# A helical minibinder against an Rrf2 family regulator

The surface covered by this binder is formed by the target's N-terminus, the helix that follows it, a helix near the far end of the chain and neighbouring loops. It mixes aliphatic and aromatic side chains with several charged ones. The target is an Rrf2 family transcriptional regulator from Phycisphaerae, and the sequence may represent just one domain.

Target sequence: MLSRTSEYALRAMVCLTRHVDEWPIPGPKIAEETGIPRKYLSNVLGQLVRAGVLVATPGVGGGFRMVRRPQEVRLHEILTPFEPALGPSRPCPFGNEICGDANPCAGHARWKSVRDAYGEFLRTTSIQDVSVGQNGASGNGSGKRERQ

The binder has 70 residues and meets this surface with its second and third helices.

Starting design: SSPRERRYLEFLRAHPGNSLIAIFQKEFERLAARRGLDPGIARIMAEMLLAMLREDDPELAREFEAFVNQ

A model of the two together, with the target as the first chain:
Amino acid sequence: MLSRTSEYALRAMVCLTRHVDEWPIPGPKIAEETGIPRKYLSNVLGQLVRAGVLVATPGVGGGFRMVRRPQEVRLHEILTPFEPALGPSRPCPFGNEICGDANPCAGHARWKSVRDAYGEFLRTTSIQDVSVGQNGASGNGSGKRERQ
Amino acid sequence: SSPRERRYLEFLRAHPGNSLIAIFQKEFERLAARRGLDPGIARIMAEMLLAMLREDDPELAREFEAFVNQ
Repeated sequence: MLSRTSEYALRAMVCLTRHVDEWPIPGPKIAEETGIPRKYLSNVLGQLVRAGVLVATPGVGGGFRMVRRPQEVRLHEILTPFEPALGPSRPCPFGNEICGDANPCAGHARWKSVRDAYGEFLRTTSIQDVSVGQNGASGNGSGKRERQ
Repeated sequence: SSPRERRYLEFLRAHPGNSLIAIFQKEFERLAARRGLDPGIARIMAEMLLAMLREDDPELAREFEAFVNQ
């Protein structure tokens, strides 16, 4: 379901969320914390920059940060660059075979409904929402009362 | 692997007859075999599964949600 590249993208984004107070985060630190091979990490981060999700700051003391706060970065923004299957002709997750409107499996109508719920989840969920429970992220950054 | 990751896998393994569960179980095990499943990734995958289960099998979704929140 998740490609290797999508998994790495999510790991990198969770890492950045955990370190929001320390942005920008150097690539070597992201690699160390996530265990992503440096070659793959460089490619993933570069694609996220090109997609407008991350900003790279060159030089000593530079690194990566999100363009917006983690509460404002939705999962679909992170995954779409790496998952062409999130489009309308994506593989059917139920049958482990390619299933679409042009070649429906027996469960195609149910699959479409589940796919739409998955898509809605990705559109409405931020990286912050799924990074809750990180002890380092629960800091006094919310000492000011947060507004809805 | 973390205690939460073990709980997710425990639930998935107990429900092999659901195709969506089987897909997620395979993915969880693949990720865990590499370096252990990062708690944040496990959380994301569990929320993805829950969102899809609510549409596919609402009763099973309720069971999963209750199990995860123990």

All structures and effects described here are predictions, and none rests on a binding measurement. Each mutant is made from the best design so far and compared with it. Mutations always refer to binder residues.

## 1. Arg35→Glu

Arg35→Glu, in helix 2, is predicted to strengthen binding. The arginine has no lasting contact with the target, whereas the glutamate forms a salt bridge with target Arg11. Reversing the charge probably helps by giving that positive side chain a complementary partner. The mutation is carried forward.

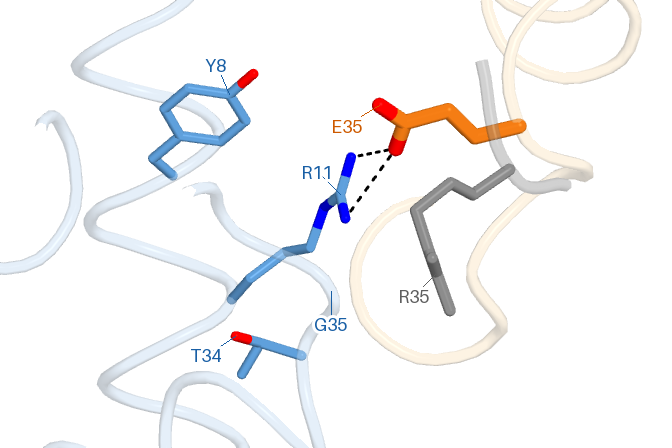
Arg35→Glu with target Tyr8, Arg11, Thr34 and Gly35; in the close-ups, the old side chain is gray, the new one orange and target residues blue. These views use one predicted model apiece and draw its polar contacts as dashes; the description keeps to bonds found in a majority of the models.

## 2. Ile41→Ser

With Ile41→Ser in helix 3, computed binding goes down sharply. Isoleucine rests against target Glu7, Leu10 and Arg11, but the serine mutant cannot be placed reliably on the target. Even charged residues have nonpolar stems, and a small hydroxyl-bearing side chain presumably covers these and the leucine poorly. Ile41 stays.

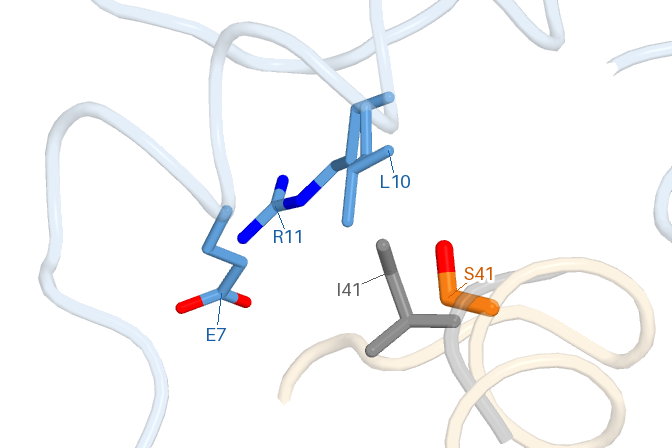
Ile41→Ser, overlaid on the earlier design's pose, with target Glu7, Leu10 and Arg11.

## 3. Glu27→Asp

The Glu27→Asp mutant, altered in helix 2, is predicted to bind much more tightly. Glutamate lies against target Met1, while aspartate hydrogen-bonds to the backbone of both Met1 and Leu2. Binder Ile23 and Met52 also gain contact with Met1, although binder Arg30 comes near the like-charged target Arg4.

One methylene shorter, aspartate seems to hold its carboxylate at a suitable distance to secure the target's N-terminus. This mutant, which retains Glu35, becomes the best design so far.

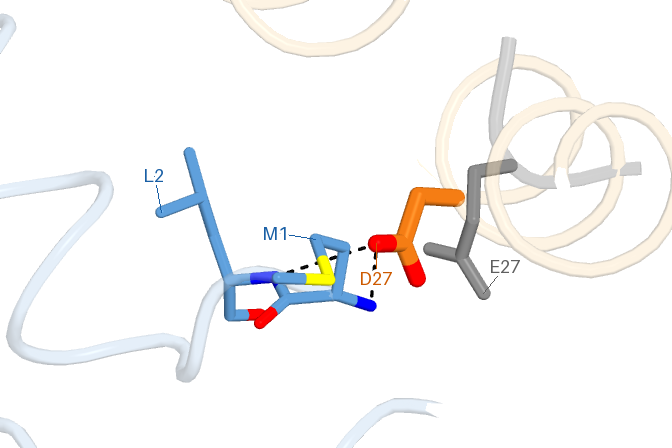
Glu27→Asp beside target Met1 and Leu2.

## 4. Glu47→Val

Glu47→Val, in helix 3, is predicted to weaken binding. Glutamate touches target Phe121 and Val130, but valine reaches only Phe121. Binder Arg43 also loses its contact with Val130 and a hydrogen bond to the backbone of target Asp129.

Elsewhere, binder Leu20 gains target Trp111, and the close approach of binder Arg30 to target Arg4 disappears, but these evidently do not compensate. Reach may matter more here than hydrophobicity, and Glu47 is kept.

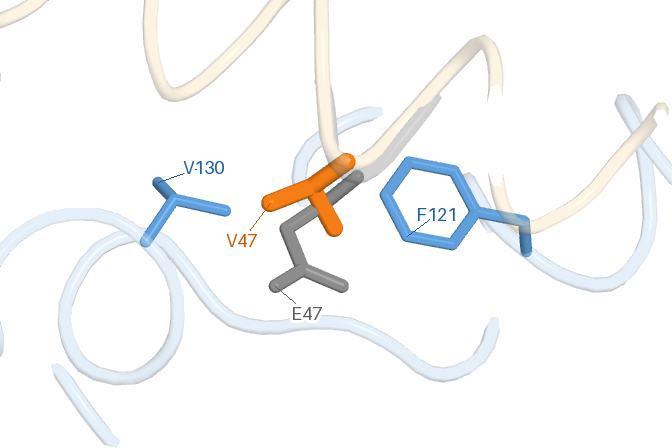
Glu47→Val with target Phe121 and Val130.

## 5. Met52→Glu

The modelled interaction gets far weaker with Met52→Glu in helix 3. Methionine sits among target Met1, Val114 and Tyr118, and with glutamate in its place no dependable arrangement of the complex emerges. Burying a carboxylate among largely nonpolar groups is probably too costly, so the mutation is dropped.

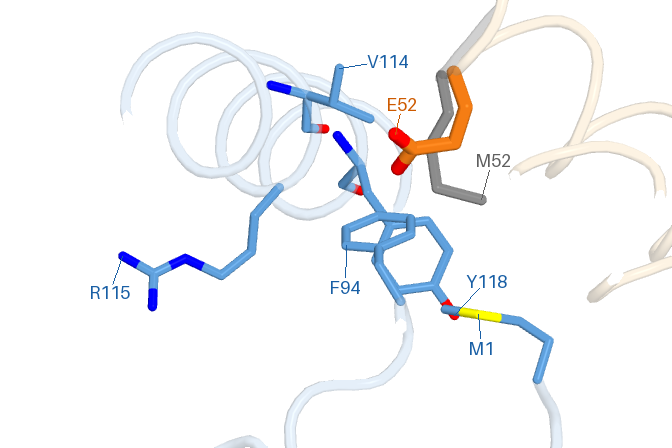
Met52→Glu, superimposed on the earlier design's pose, with target Met1, Phe94, Val114, Arg115 and Tyr118.

## 6. Leu20→Ile

Computed binding goes up with Leu20→Ile in helix 2. Leucine touches target Phe94 and Val114, while isoleucine touches only Phe94. The contacts alone do not explain the gain, though a side chain branched nearer the backbone may fit more comfortably beside the ring. Ile20 joins Asp27 and Glu35 in the best design so far.

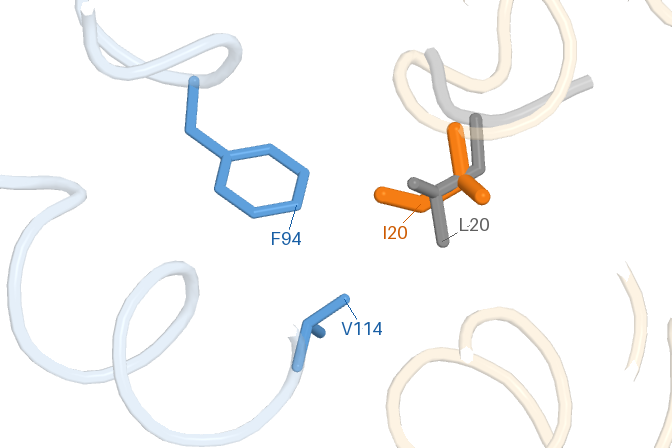
Leu20→Ile next to target Phe94 and Val114.

## 7. Met48→Phe

The Met48→Phe mutant, changed in helix 3, is predicted to bind far worse. Methionine contacts target Leu2 and Tyr118. Phenylalanine keeps both and adds Leu10, Leu75, Leu79, Phe121 and Leu122, while binder Arg34 comes to touch target Arg4.

More contacts need not mean a better fit: the rigid ring may crowd a hydrophobic recess to which flexible methionine can adapt. Met48 remains.

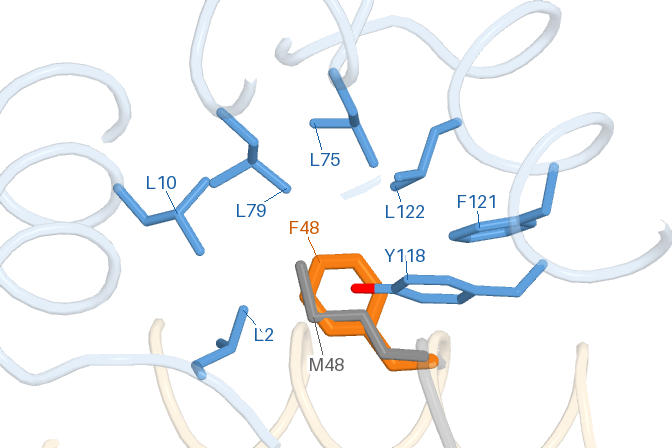
Met48→Phe among target Leu2, Leu10, Leu75, Leu79, Tyr118, Phe121 and Leu122.

## 8. Ile23→Leu

Ile23→Leu, in helix 2, leaves computed binding about the same. Isoleucine lies against target Met1 and Pro93. Leucine keeps Met1, exchanges Pro93 for Trp111 and adds a hydrogen bond between its own backbone and that of Met1. The two isomers appear to offer equivalent nonpolar cover, and Ile23 is retained.

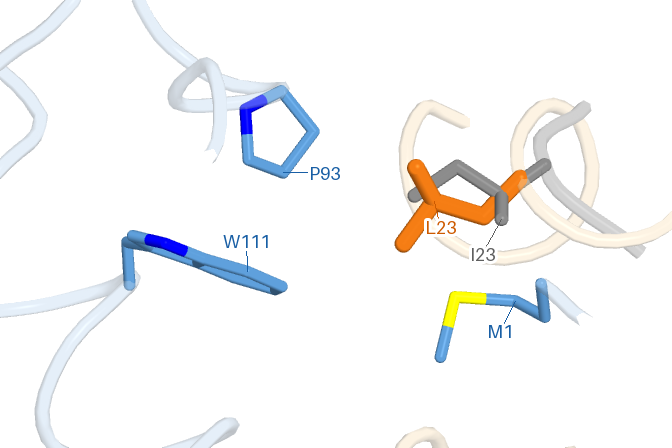
Ile23→Leu with target Met1, Pro93 and Trp111.

## 9. Glu55→Ala

With Glu55→Ala in helix 3, the design is predicted to bind more weakly. Glutamate hydrogen-bonds to target Ser113 and lies along Ser113, Val114 and Ala117. Alanine only grazes these residues and has no side-chain group for hydrogen bonding. The loss of reach along this target helix probably accounts for the decline, and Glu55 stays.

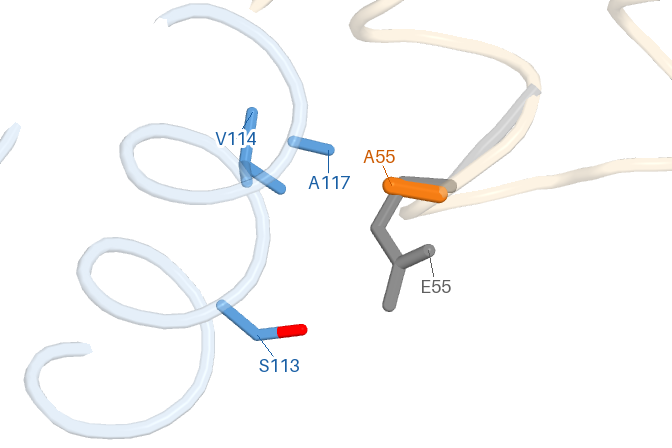
Glu55→Ala facing target Ser113, Val114 and Ala117.

## 10. Met52→Val

The modelled interaction gets weaker with Met52→Val. From helix 3, methionine now contacts target Met1, Trp111, Val114 and Tyr118, whereas valine holds only Val114 and Tyr118. The binder also shifts: its Asp38 meets target Arg11, but its Ser19 leaves Phe94 and its Glu55 leaves Val114. Valine is nonpolar yet apparently too short to span the site, and it is not adopted.

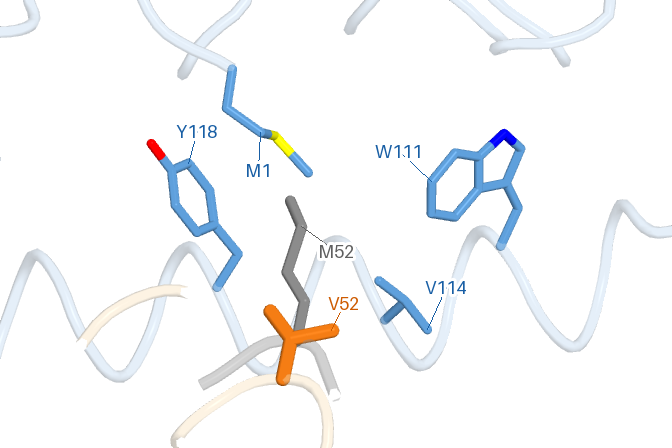
Met52→Val with target Met1, Trp111, Val114 and Tyr118.

## 11. Glu35→Asp

Glu35→Asp, in helix 2, makes little difference to predicted binding. Both acids form the salt bridge with target Arg11, although aspartate also lies near the negative target Glu7. Charge seems to matter more than exact length at this position. The best design so far keeps Glu35.

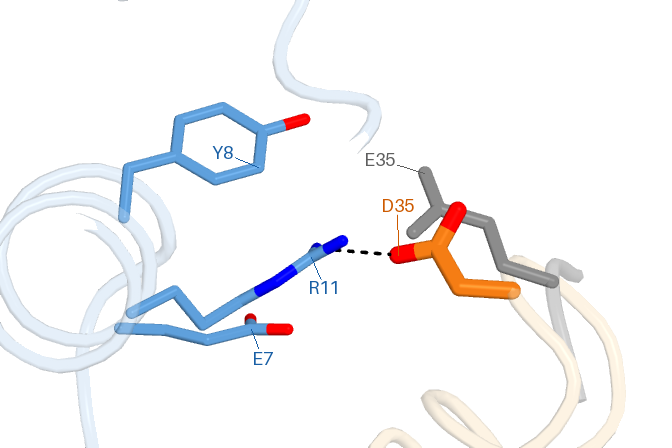
Glu35→Asp near target Glu7, Tyr8 and Arg11.

## 12. Met52→Leu

Met52→Leu is predicted to weaken binding greatly. Leucine keeps this helix 3 position in touch with target Val114 and Tyr118 and adds Ala117, but gives up Met1 and Trp111. Binder Met48 also loses target Leu2, and binder Glu55 loses Val114.

Like valine, leucine is branched and lacks methionine's reach, which suggests that the site needs a long, slender chain. The contacts do not clearly show why leucine fares worse than valine. Met52 is kept.

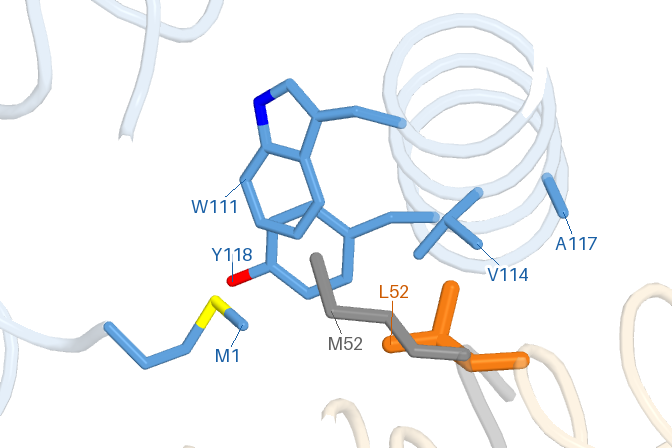
Met52→Leu with target Met1, Trp111, Val114, Ala117 and Tyr118.

## 13. Ala51→Leu

Computed binding goes down steeply with Ala51→Leu in helix 3. Alanine's methyl group rests on target Phe121, and the leucine mutant has no well-defined position on the target. The helices probably approach too closely here to admit a larger side chain. Ala51 stays.

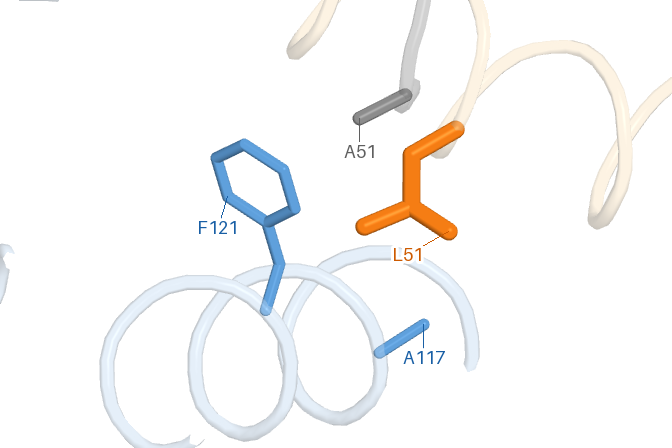
Ala51→Leu opposite target Ala117 and Phe121.

## 14. Ile41→Asn

The Ile41→Asn mutant is predicted to bind much more weakly. Isoleucine, in helix 3, contacts target Leu10 and Arg11, while asparagine leaves the placement of the binder uncertain. It is closer to isoleucine in size than serine is, so the shared result points to a need for nonpolar surface. The mutation is discarded.

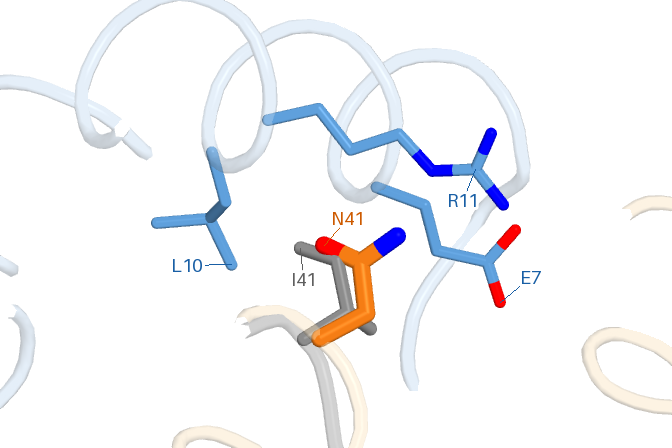
Ile41→Asn, laid over the earlier design's pose, with target Glu7, Leu10 and Arg11.

## 15. Leu31→Met

With Leu31→Met in helix 2, the modelled interaction is essentially unchanged. Either residue leans on target Glu7, and methionine finds no new partner. This contact seems to accept branched and straight nonpolar chains alike. Leu31 is retained.

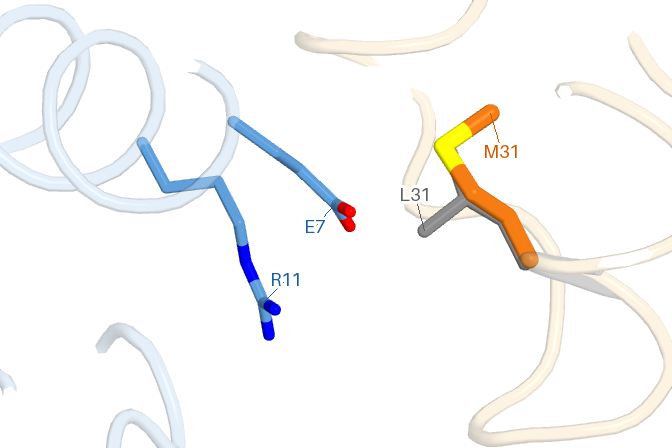
Leu31→Met beside target Glu7 and Arg11.

## 16. Ser19→Val

Ser19→Val, in helix 2, yields a design predicted to bind far worse. Serine and valine both touch target Phe94, so the contacts do not explain the drop. Valine's extra bulk or its lack of a hydroxyl could be responsible, but neither is established. Ser19 remains.

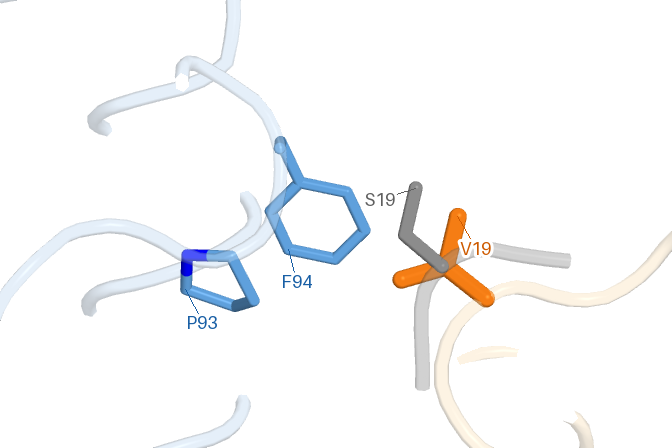
Ser19→Val with target Pro93 and Phe94.

## 17. Ile20→Phe

Computed binding goes down with Ile20→Phe in helix 2. Isoleucine rests against target Phe94, whereas phenylalanine leaves it for Trp111 and Val114. Both leucine and phenylalanine reach Val114 and do less well than isoleucine, suggesting that a compact fit against Phe94 counts for more than extension toward the target helix. Ile20 stays.

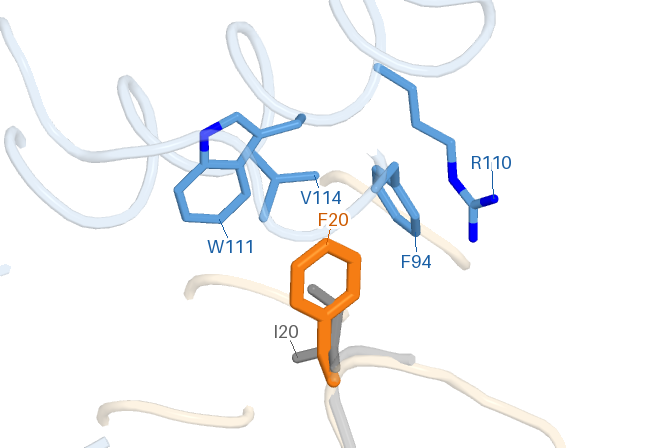
Ile20→Phe with target Phe94, Arg110, Trp111 and Val114.

## 18. Glu55→Asn

The modelled interaction gets much weaker with Glu55→Asn in helix 3. Asparagine preserves the hydrogen bond to target Ser113 and the contact with Ala117, but no longer lies snugly along Ser113 and Val114.

The hydrogen bond alone is therefore insufficient. Asparagine and alanine both lack glutamate's length and charge, and either property may matter. Why asparagine costs more is unclear, and Glu55 is kept.

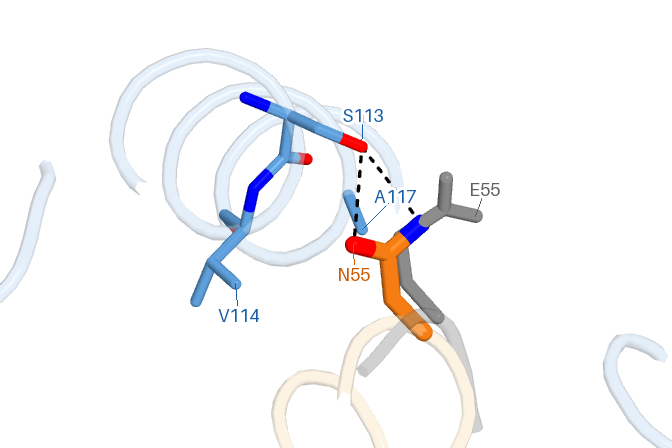
Glu55→Asn with target Ser113, Val114 and Ala117.

## 19. Arg4→Met

Arg4→Met, in the binder's first helix, has no appreciable effect on computed binding. Neither side chain contacts the target consistently, which likely explains the indifference. Binder Leu31 gains contacts with target Leu2 and Arg4, including a backbone hydrogen bond to the latter, without apparent benefit. The mutation is not carried forward.

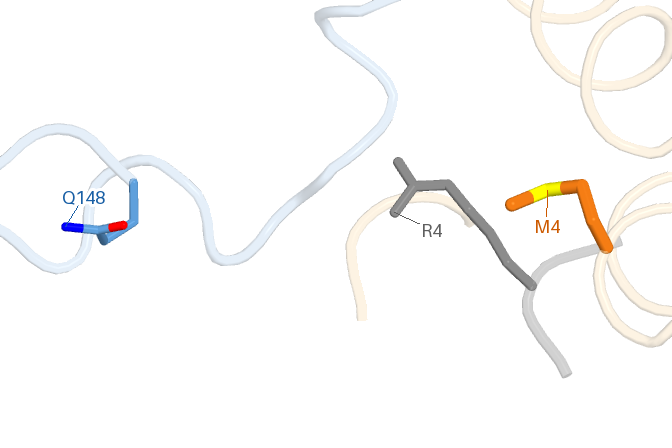
Binder Arg4→Met, drawn with target Gln148.

## The resulting design

The best design overall carries Leu20→Ile/Glu27→Asp/Arg35→Glu. It is predicted to bind much more tightly than the starting design, and its interface is modelled with confidence.

Final design: SSPRERRYLEFLRAHPGNSIIAIFQKDFERLAAREGLDPGIARIMAEMLLAMLREDDPELAREFEAFVNQ

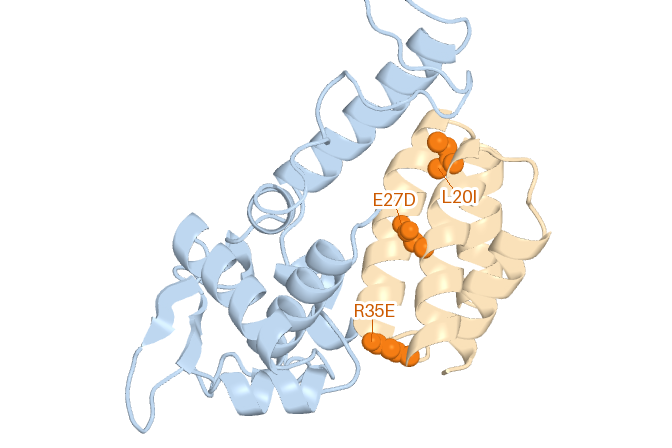
The whole final complex, with the target pale blue, the binder pale orange and the side chains that differ from the start as orange spheres.

## What the target wants from a binder

Along binder helix 2, the predictions favor a short acid at position 27 to hydrogen-bond with the backbone of target Met1 and Leu2, and either acid at 35 to pair with target Arg11. Beside target Phe94, they prefer serine to valine at 19, and isoleucine to leucine or phenylalanine at 20. Positions 23 and 31 tolerate the conservative nonpolar exchanges tried.

Along helix 3, they favor nonpolar isoleucine at 41 against target Leu10 and Arg11, and flexible methionines at 48 and 52, which link the target's N-terminus to the region around Tyr118. Position 51 needs to stay small opposite target Phe121. Glutamate suits 47, beside the same ring, and 55, along target Ser113, Val114 and Ala117. Binder Phe24, Arg43, Ile44, Met45 and Asp56 also contact the target, the last through a salt bridge with Arg110, but their importance is untested.

The predictions argue against polar residues at 41, an acid or a branched chain at 52, added bulk at 48 or 51, and shorter side chains at 47 or 55. On this surface they favor a side chain of matching length, shape and charge over one that is simply more hydrophobic or touches more residues.